# A nanobody interface with a KfrB domain-containing protein

The target is a KfrB domain-containing protein from Burkholderiales.

Target sequence: MGIAPELFERLAQERPRLSDKSLAAARLVMVDGVRPGDAATRVGILPAQVSRTTRALYEAEAELRETGRLASISTDLVERNLDASYTLAVSQLRSQMGDDVVVSTAEANRTYSGSVKVRTDLHLVQDVGRGKVVVHELAKLDRVPQLGQSLDIAYSNDMRRPAQVSILGINQKRGGVSR

Starting nanobody, numbered sequentially along its chain: QVQLVESGGGPVEAGGSLRLSCAASGRIPPNTWFAWFRQAPGKEREFLSVLLWNARFASIADSVKGRFTMSRDPAKITVYLQMNGLKPEDTAVYYCAAGGGLFGGLRRLDPGSWDWGQGTQVTVSS

Co-folded model of the target and the binder:
Amino acid sequence: MGIAPELFERLAQERPRLSDKSLAAARLVMVDGVRPGDAATRVGILPAQVSRTTRALYEAEAELRETGRLASISTDLVERNLDASYTLAVSQLRSQMGDDVVVSTAEANRTYSGSVKVRTDLHLVQDVGRGKVVVHELAKLDRVPQLGQSLDIAYSNDMRRPAQVSILGINQKRGGVSR
Amino acid sequence: QVQLVESGGGPVEAGGSLRLSCAASGRIPPNTWFAWFRQAPGKEREFLSVLLWNARFASIADSVKGRFTMSRDPAKITVYLQMNGLKPEDTAVYYCAAGGGLFGGLRRLDPGSWDWGQGTQVTVSS
Repeated sequence: MGIAPELFERLAQERPRLSDKSLAAARLVMVDGVRPGDAATRVGILPAQVSRTTRALYEAEAELRETGRLASISTDLVERNLDASYTLAVSQLRSQMGDDVVVSTAEANRTYSGSVKVRTDLHLVQDVGRGKVVVHELAKLDRVPQLGQSLDIAYSNDMRRPAQVSILGINQKRGGVSR
Repeated sequence: QVQLVESGGGPVEAGGSLRLSCAASGRIPPNTWFAWFRQAPGKEREFLSVLLWNARFASIADSVKGRFTMSRDPAKITVYLQMNGLKPEDTAVYYCAAGGGLFGGLRRLDPGSWDWGQGTQVTVSS
């Protein structure tokens, strides 16, 4: 059983001078469990180059573990909690607005206007008008809005930055999506 | 950056309780995550709990669920780890970490890139 793809990408970041071909071969070996010689053949490099690359990446892993820089939070734990919160948010929304409402999630480089209809432990549901709602993750917002507030929520193209929440006052008739 | 200082560790008898504190200084964005980890000698750093600073969300790793709880005090800008029913195998250095949430709840948080405290030693005698 190979290593997780996310771990591989993290290790590759620690060795930026490795070529794309070397990384492609190392990924076949380390993630997909391909024999090193077969990986070398598929990619068109020498088996010794595959061996040097995998060794360098395992060394990077050892360095990160020694310094605590591979610390992680269980993906299963986070996924279970996000799924439960999302399901609850949608269920509560539909008890208010019916089953015909169109539910979507937020996208990069978009601004959403409308009032807050539901809030759970991890999610916010915003009515953006015309029978549409958008589910936002609270962790992505720069502030936590209150139910009933009319807001703009603006996502940049860099999703590592928090979305900007602007309070528009009490205007439950406003809604929309813009860029 | 957030500066983090852990306290509250020390020796404790098996079956006892400790409350660890992690005092944060600097600006704390509302979407900041806090987490507790521990590391015993020769072992990998183990995740214990995570909290989203300005939401109602906190969660505990299955290995310590029922014995450990995580909480916060916004007035003191402090997170806590309450540890009950301590066992010798809980002996470790306990670390607090804090950082921004990456986008998407379906993706792993990356605590390795966060700010970390120096740790506080907990030693549980039999």

All structures and changes in binding described here are computed predictions, not laboratory measurements.

## CDR2 and the surrounding loops

The first mutant, Phe57Arg/Arg108Gly/Pro111Val, is expected to be a weaker binder than the starting nanobody, which remains the working design. Originally, Phe57 in CDR2 rests against target Asn81 and Leu122. In CDR3, Pro111 covers target Ala71, Ser72 and Ile73, while Arg108 makes only glancing contact. The mutant cannot be placed reliably, so lost nonpolar packing is just one possible cause.

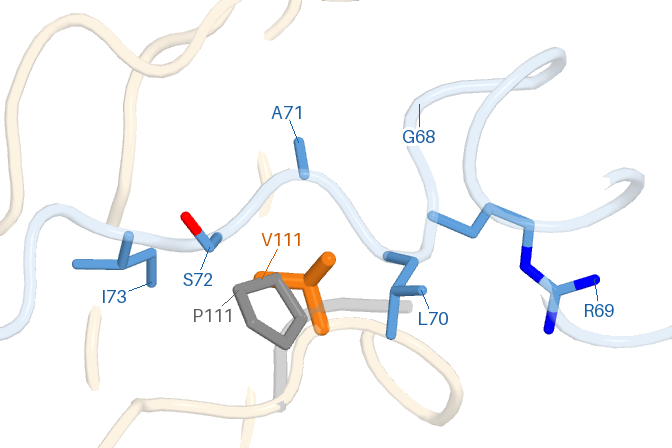
Pro111Val near target Ala71, Ser72 and Ile73, with the old side chain gray, the new one orange and target residues blue. Only one of the repeated predictions is pictured each time, with dashes for its possible hydrogen bonds; some don't hold up in repeat predictions, and the text doesn't count them.

Trp33Leu/Leu52Ile is also predicted to bind more weakly. Trp33 in CDR1 and Leu52 in CDR2 both meet target Ala139 in the working design. The new contacts are uncertain, but a smaller side chain and a differently branched one may cover this alanine less well.

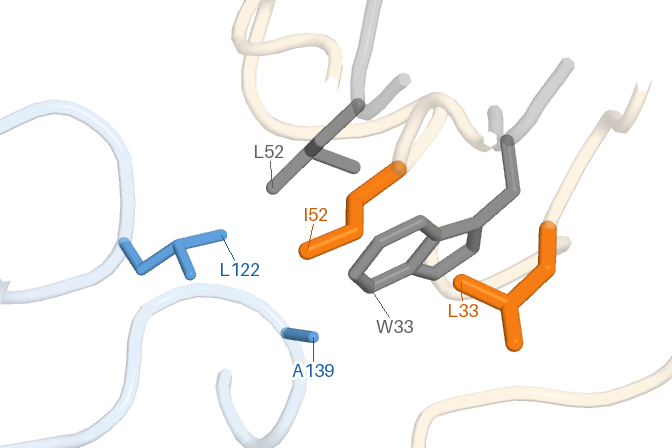
Trp33Leu and Leu52Ile beside target Leu122 and Ala139.

With Pro30Glu/Leu52Val/Asn54Gly, a much weaker binder is expected. Pro30 in CDR1 lies against target Asp142, which could repel a glutamate. The CDR2 replacements shorten side chains that reach target Ala139 and Val144. No dependable complex emerges to distinguish these explanations.

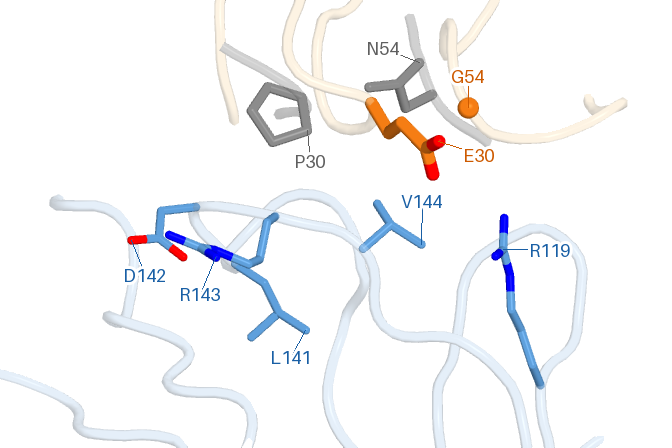
Pro30Glu and Asn54Gly near target Asp142, Arg143 and Val144.

Leu52Ile/Gly112Phe likewise lowers predicted binding sharply. Gly112 in CDR3 skims target Arg69 and Ala71, where a phenyl ring may not fit. However, the mutant's position is unresolved, and the isoleucine could contribute too.

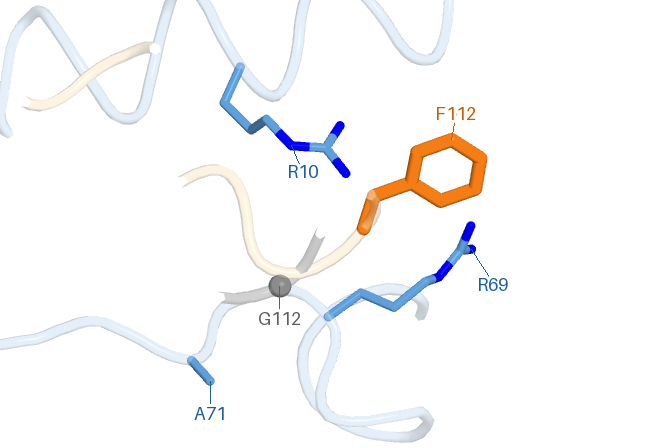
Gly112Phe, overlaid on the working design's pose, near target Arg10, Arg69 and Ala71.

Phe57Ile alone is expected to give a weaker binder. Although its new contacts cannot be assigned, the result suggests that hydrophobicity is not enough here: a flat ring may suit target Asn81 and Leu122 better than isoleucine or the earlier arginine does.

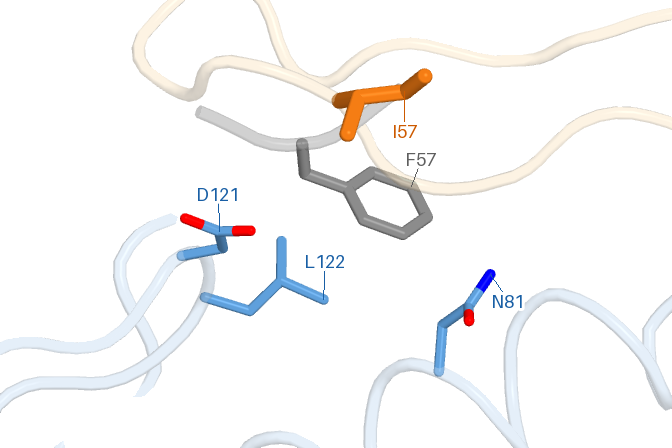
Phe57Ile beside target Asn81, Asp121 and Leu122.

Asn54Gln is expected to bind about as well as the working design and is not kept. The longer amide still meets target Val144 and adds hydrogen bonds to the backbone of target Leu138 and Leu141. These may merely repay the cost of taking polar groups out of water.

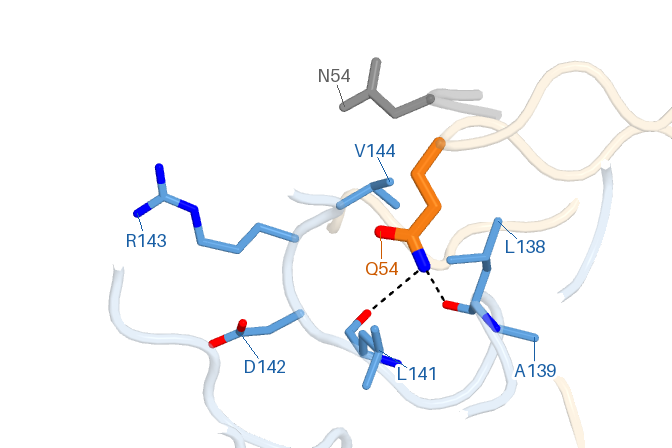
Asn54Gln with target Leu138, Leu141 and Val144.

## CDR3 and position 55 of CDR2

Leu109Ile is predicted to weaken binding. This CDR3 residue keeps its contact with target Ile73 and now reaches Val78 too, while binder Ser59 gains a hydrogen bond to target Asn81. The contacts do not explain the decline.

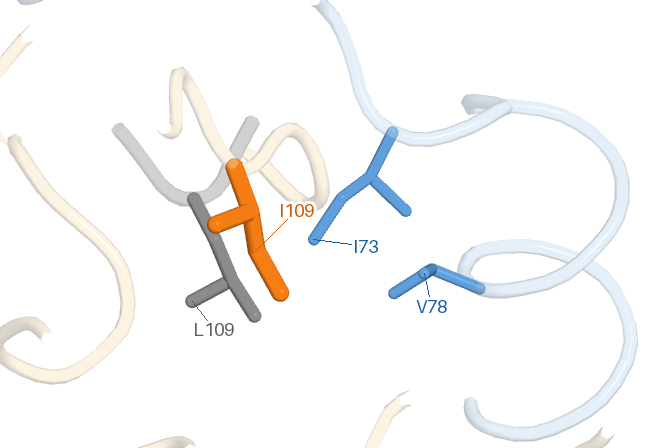
Leu109Ile against target Ile73 and Val78.

Ala55Thr/Leu102Ala/Phe103Leu is expected to be a stronger binder and becomes the working design. Thr55 in CDR2 settles against target Leu138, which alanine only grazed. In CDR3, position 102 trades a faint contact with target Arg160 for packing against Lys140 and a hydrogen bond between its backbone and that of target Ala139. Position 103 loses its contact with target Arg160. Smaller side chains may let the loop sit closer, but no single replacement can take the credit.

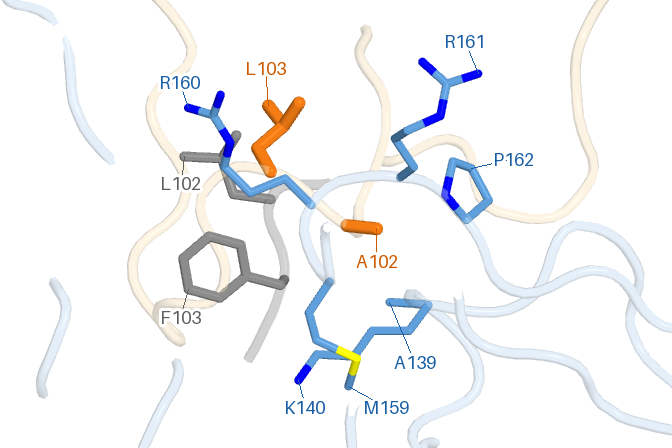
Leu102Ala and Phe103Leu near target Ala139, Lys140 and Arg160.

Adding Trp114Phe strengthens predicted binding further, and it is carried forward. The CDR3 tryptophan touches target Ile73, whereas phenylalanine has no lasting target contact. Elsewhere, binder Leu103 gains target Tyr155, binder Thr55 gains target Val144, and CDR1 shifts its contacts, losing a hydrogen bond to target Ala139. The smaller ring may act indirectly, by letting the loops resettle.

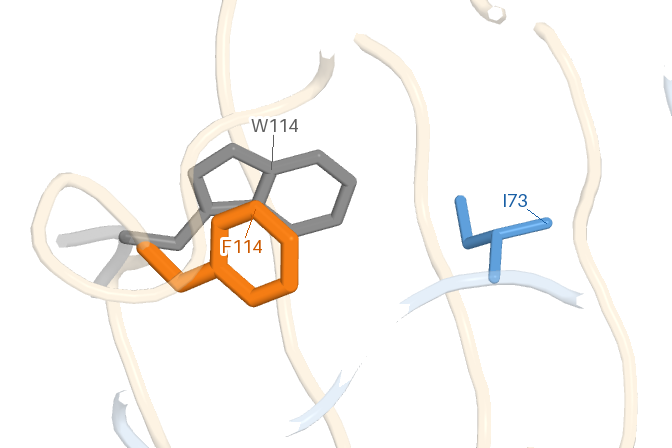
Trp114Phe next to target Ile73.

Thr55Asn/Leu106Asn is expected to be a far weaker binder. In the working design, Thr55 hydrogen-bonds to the backbone of target Asp121. Leu106 in CDR3 nestles against target Leu82 and Ala139, and its backbone bonds to target Glu137. The mutant has no reliable placement, but a polar amide would plausibly be a poor match for the leucine's nonpolar partners.

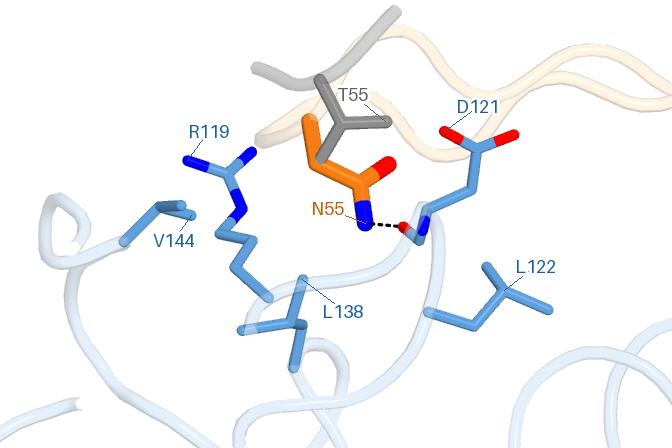
Thr55Asn near target Asp121, Leu138 and Val144.

## CDR2 position 52 and the surface around target Ala139

For Leu52Val/Gly105Y-type changes, branching and bulk vary together: Leu52Val/Gly105Tyr is expected to bind much more weakly. Leu52 now only brushes target Asp121 and Leu122, and Gly105 in CDR3 lies lightly against target Glu137, Ala139 and Lys140. Tyrosine might crowd that surface while valine falls short of its neighbours, though the mutant's geometry is too uncertain to tell.

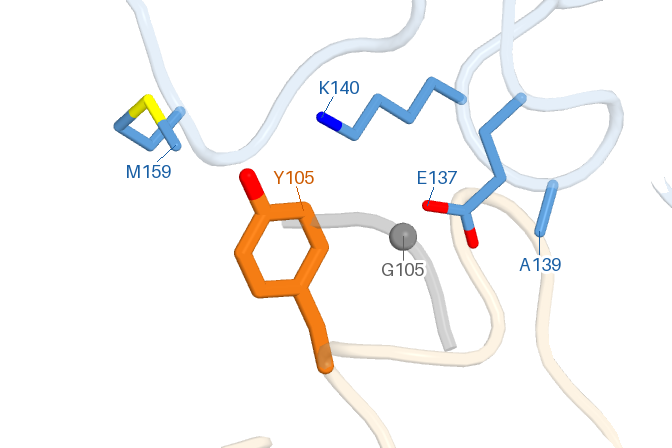
Gly105Tyr, overlaid on the working design's pose, near target Glu137, Ala139 and Lys140.

Leu52Phe/Asn54Gly is predicted to bind more strongly and becomes the working design. Phe52 reaches target Leu138, Ala139 and Val144, while Gly54 gives up most of the asparagine's contact with Val144. Framework Arg45 also gains a hydrogen bond to the backbone of target Glu66. The ring appears to fill a hydrophobic patch, perhaps with glycine making room. Asn54Gly also occurs in an earlier mutant predicted to bind far more weakly, so any benefit may depend on its neighbours.

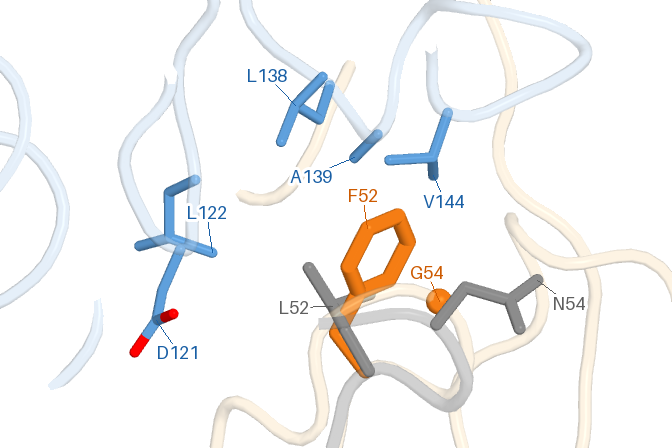
Leu52Phe and Asn54Gly beside target Leu138, Ala139 and Val144.

## CDR3 and the target loop around Ile73

A weaker binder is expected from Gly105Ser/Asp110Arg/Ser113Asp. All three original CDR3 residues make only marginal contact, and neither Ser105 nor Asp113 finds a steady partner. Asp110 sits near target Ala71, but Arg110 lies against target Arg160, where like charges may repel. The salt bridge from binder Glu44 to target Arg65 also disappears.

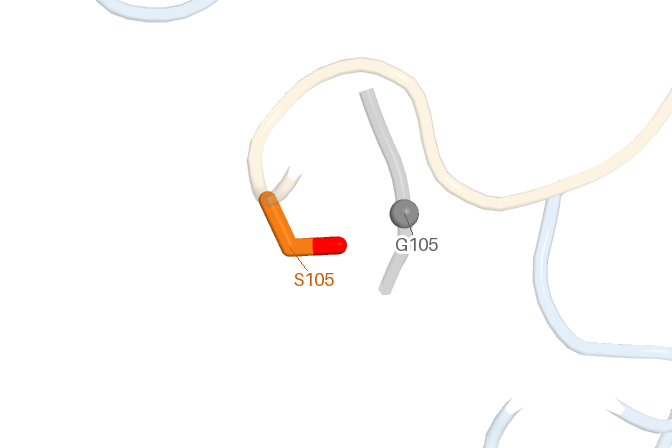
Gly105Ser, with the working design overlaid on the mutant's pose and no target residue near enough to draw.

Gly99Phe/Gly105Ser/Asp110Arg is predicted to weaken binding as well. Phe99 in CDR3 gives its position a new contact with target Ile73, Ser105 grazes target Lys140, and Arg110 has no stable partner. The nanobody shifts, separating its Val50 from target Ile73 and breaking the bond from its Arg45 to target Glu66. The new ring may displace existing packing instead of adding to it.

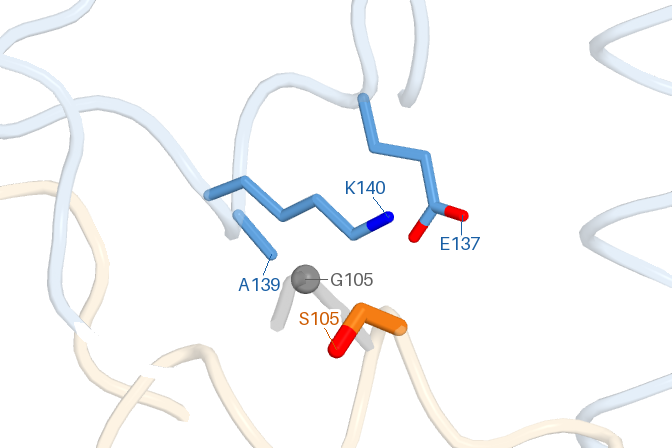
Gly105Ser near target Glu137, Ala139 and Lys140.

Phe52Leu/Pro111Leu is expected to be a much weaker binder. Leu52 retains only target Ala139 from the patch that phenylalanine covers. Leu111 scarcely reaches target Ala71, whereas proline spans Ala71 to Ile73, and the nanobody again shifts. Both losses may matter, but their effects cannot be separated.

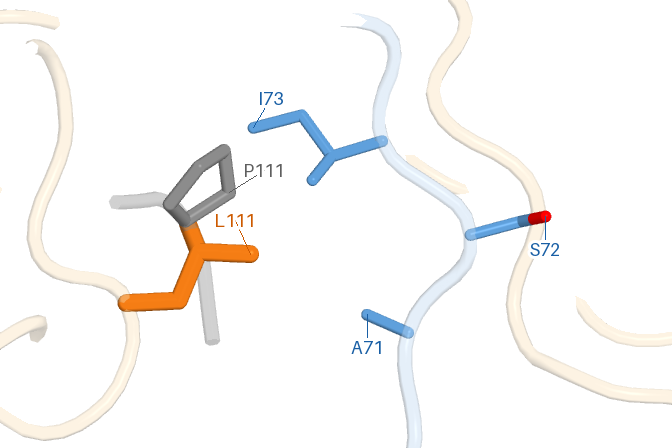
Pro111Leu beside target Ala71, Ser72 and Ile73.

## The interface as a whole

The best design carries Leu52Phe/Asn54Gly/Ala55Thr/Leu102Ala/Phe103Leu/Trp114Phe and is expected to be a far stronger binder than the starting nanobody.

Its sequence: QVQLVESGGGPVEAGGSLRLSCAASGRIPPNTWFAWFRQAPGKEREFLSVLFWGTRFASIADSVKGRFTMSRDPAKITVYLQMNGLKPEDTAVYYCAAGGGALGGLRRLDPGSFDWGQGTQVTVSS

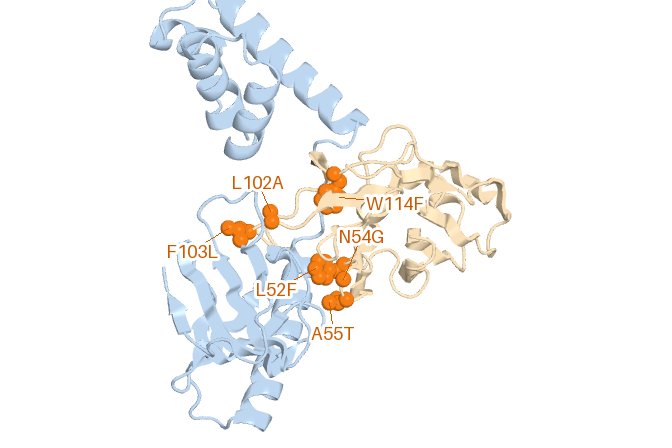
The final complex, with the target pale blue, the binder pale orange and side chains that differ from the start as orange spheres.

The predictions favor aromatic rings in CDR2: Phe52 over target Leu138, Ala139 and Val144, and Phe57 against target Asn81 and Leu122. The target loop from Ala71 to Ile73 is held by nonpolar binder residues, including Phe37, Phe47, Val50, Leu109 and Pro111. Binder Leu103 covers target Tyr155 and Met159, and binder Leu106 covers target Val78 and Leu82.

Polar contacts complete the modelled interface. Binder Arg45 and Thr55 bond to the target backbone, and binder Glu44, Asp62 and Arg107 form salt bridges with target Arg65, Arg80 and Glu79, respectively.

Single replacements in the binder favor phenylalanine over tryptophan at 114 and argue against isoleucine at 57 or 109. Less certainly, the combined mutants favor small residues at 54 and 102. They suggest avoiding bulk at glycines 99, 105 and 112, valine or isoleucine at 52, a polar residue at 106, loss of Pro111, and like charges facing target Asp142 or Arg160.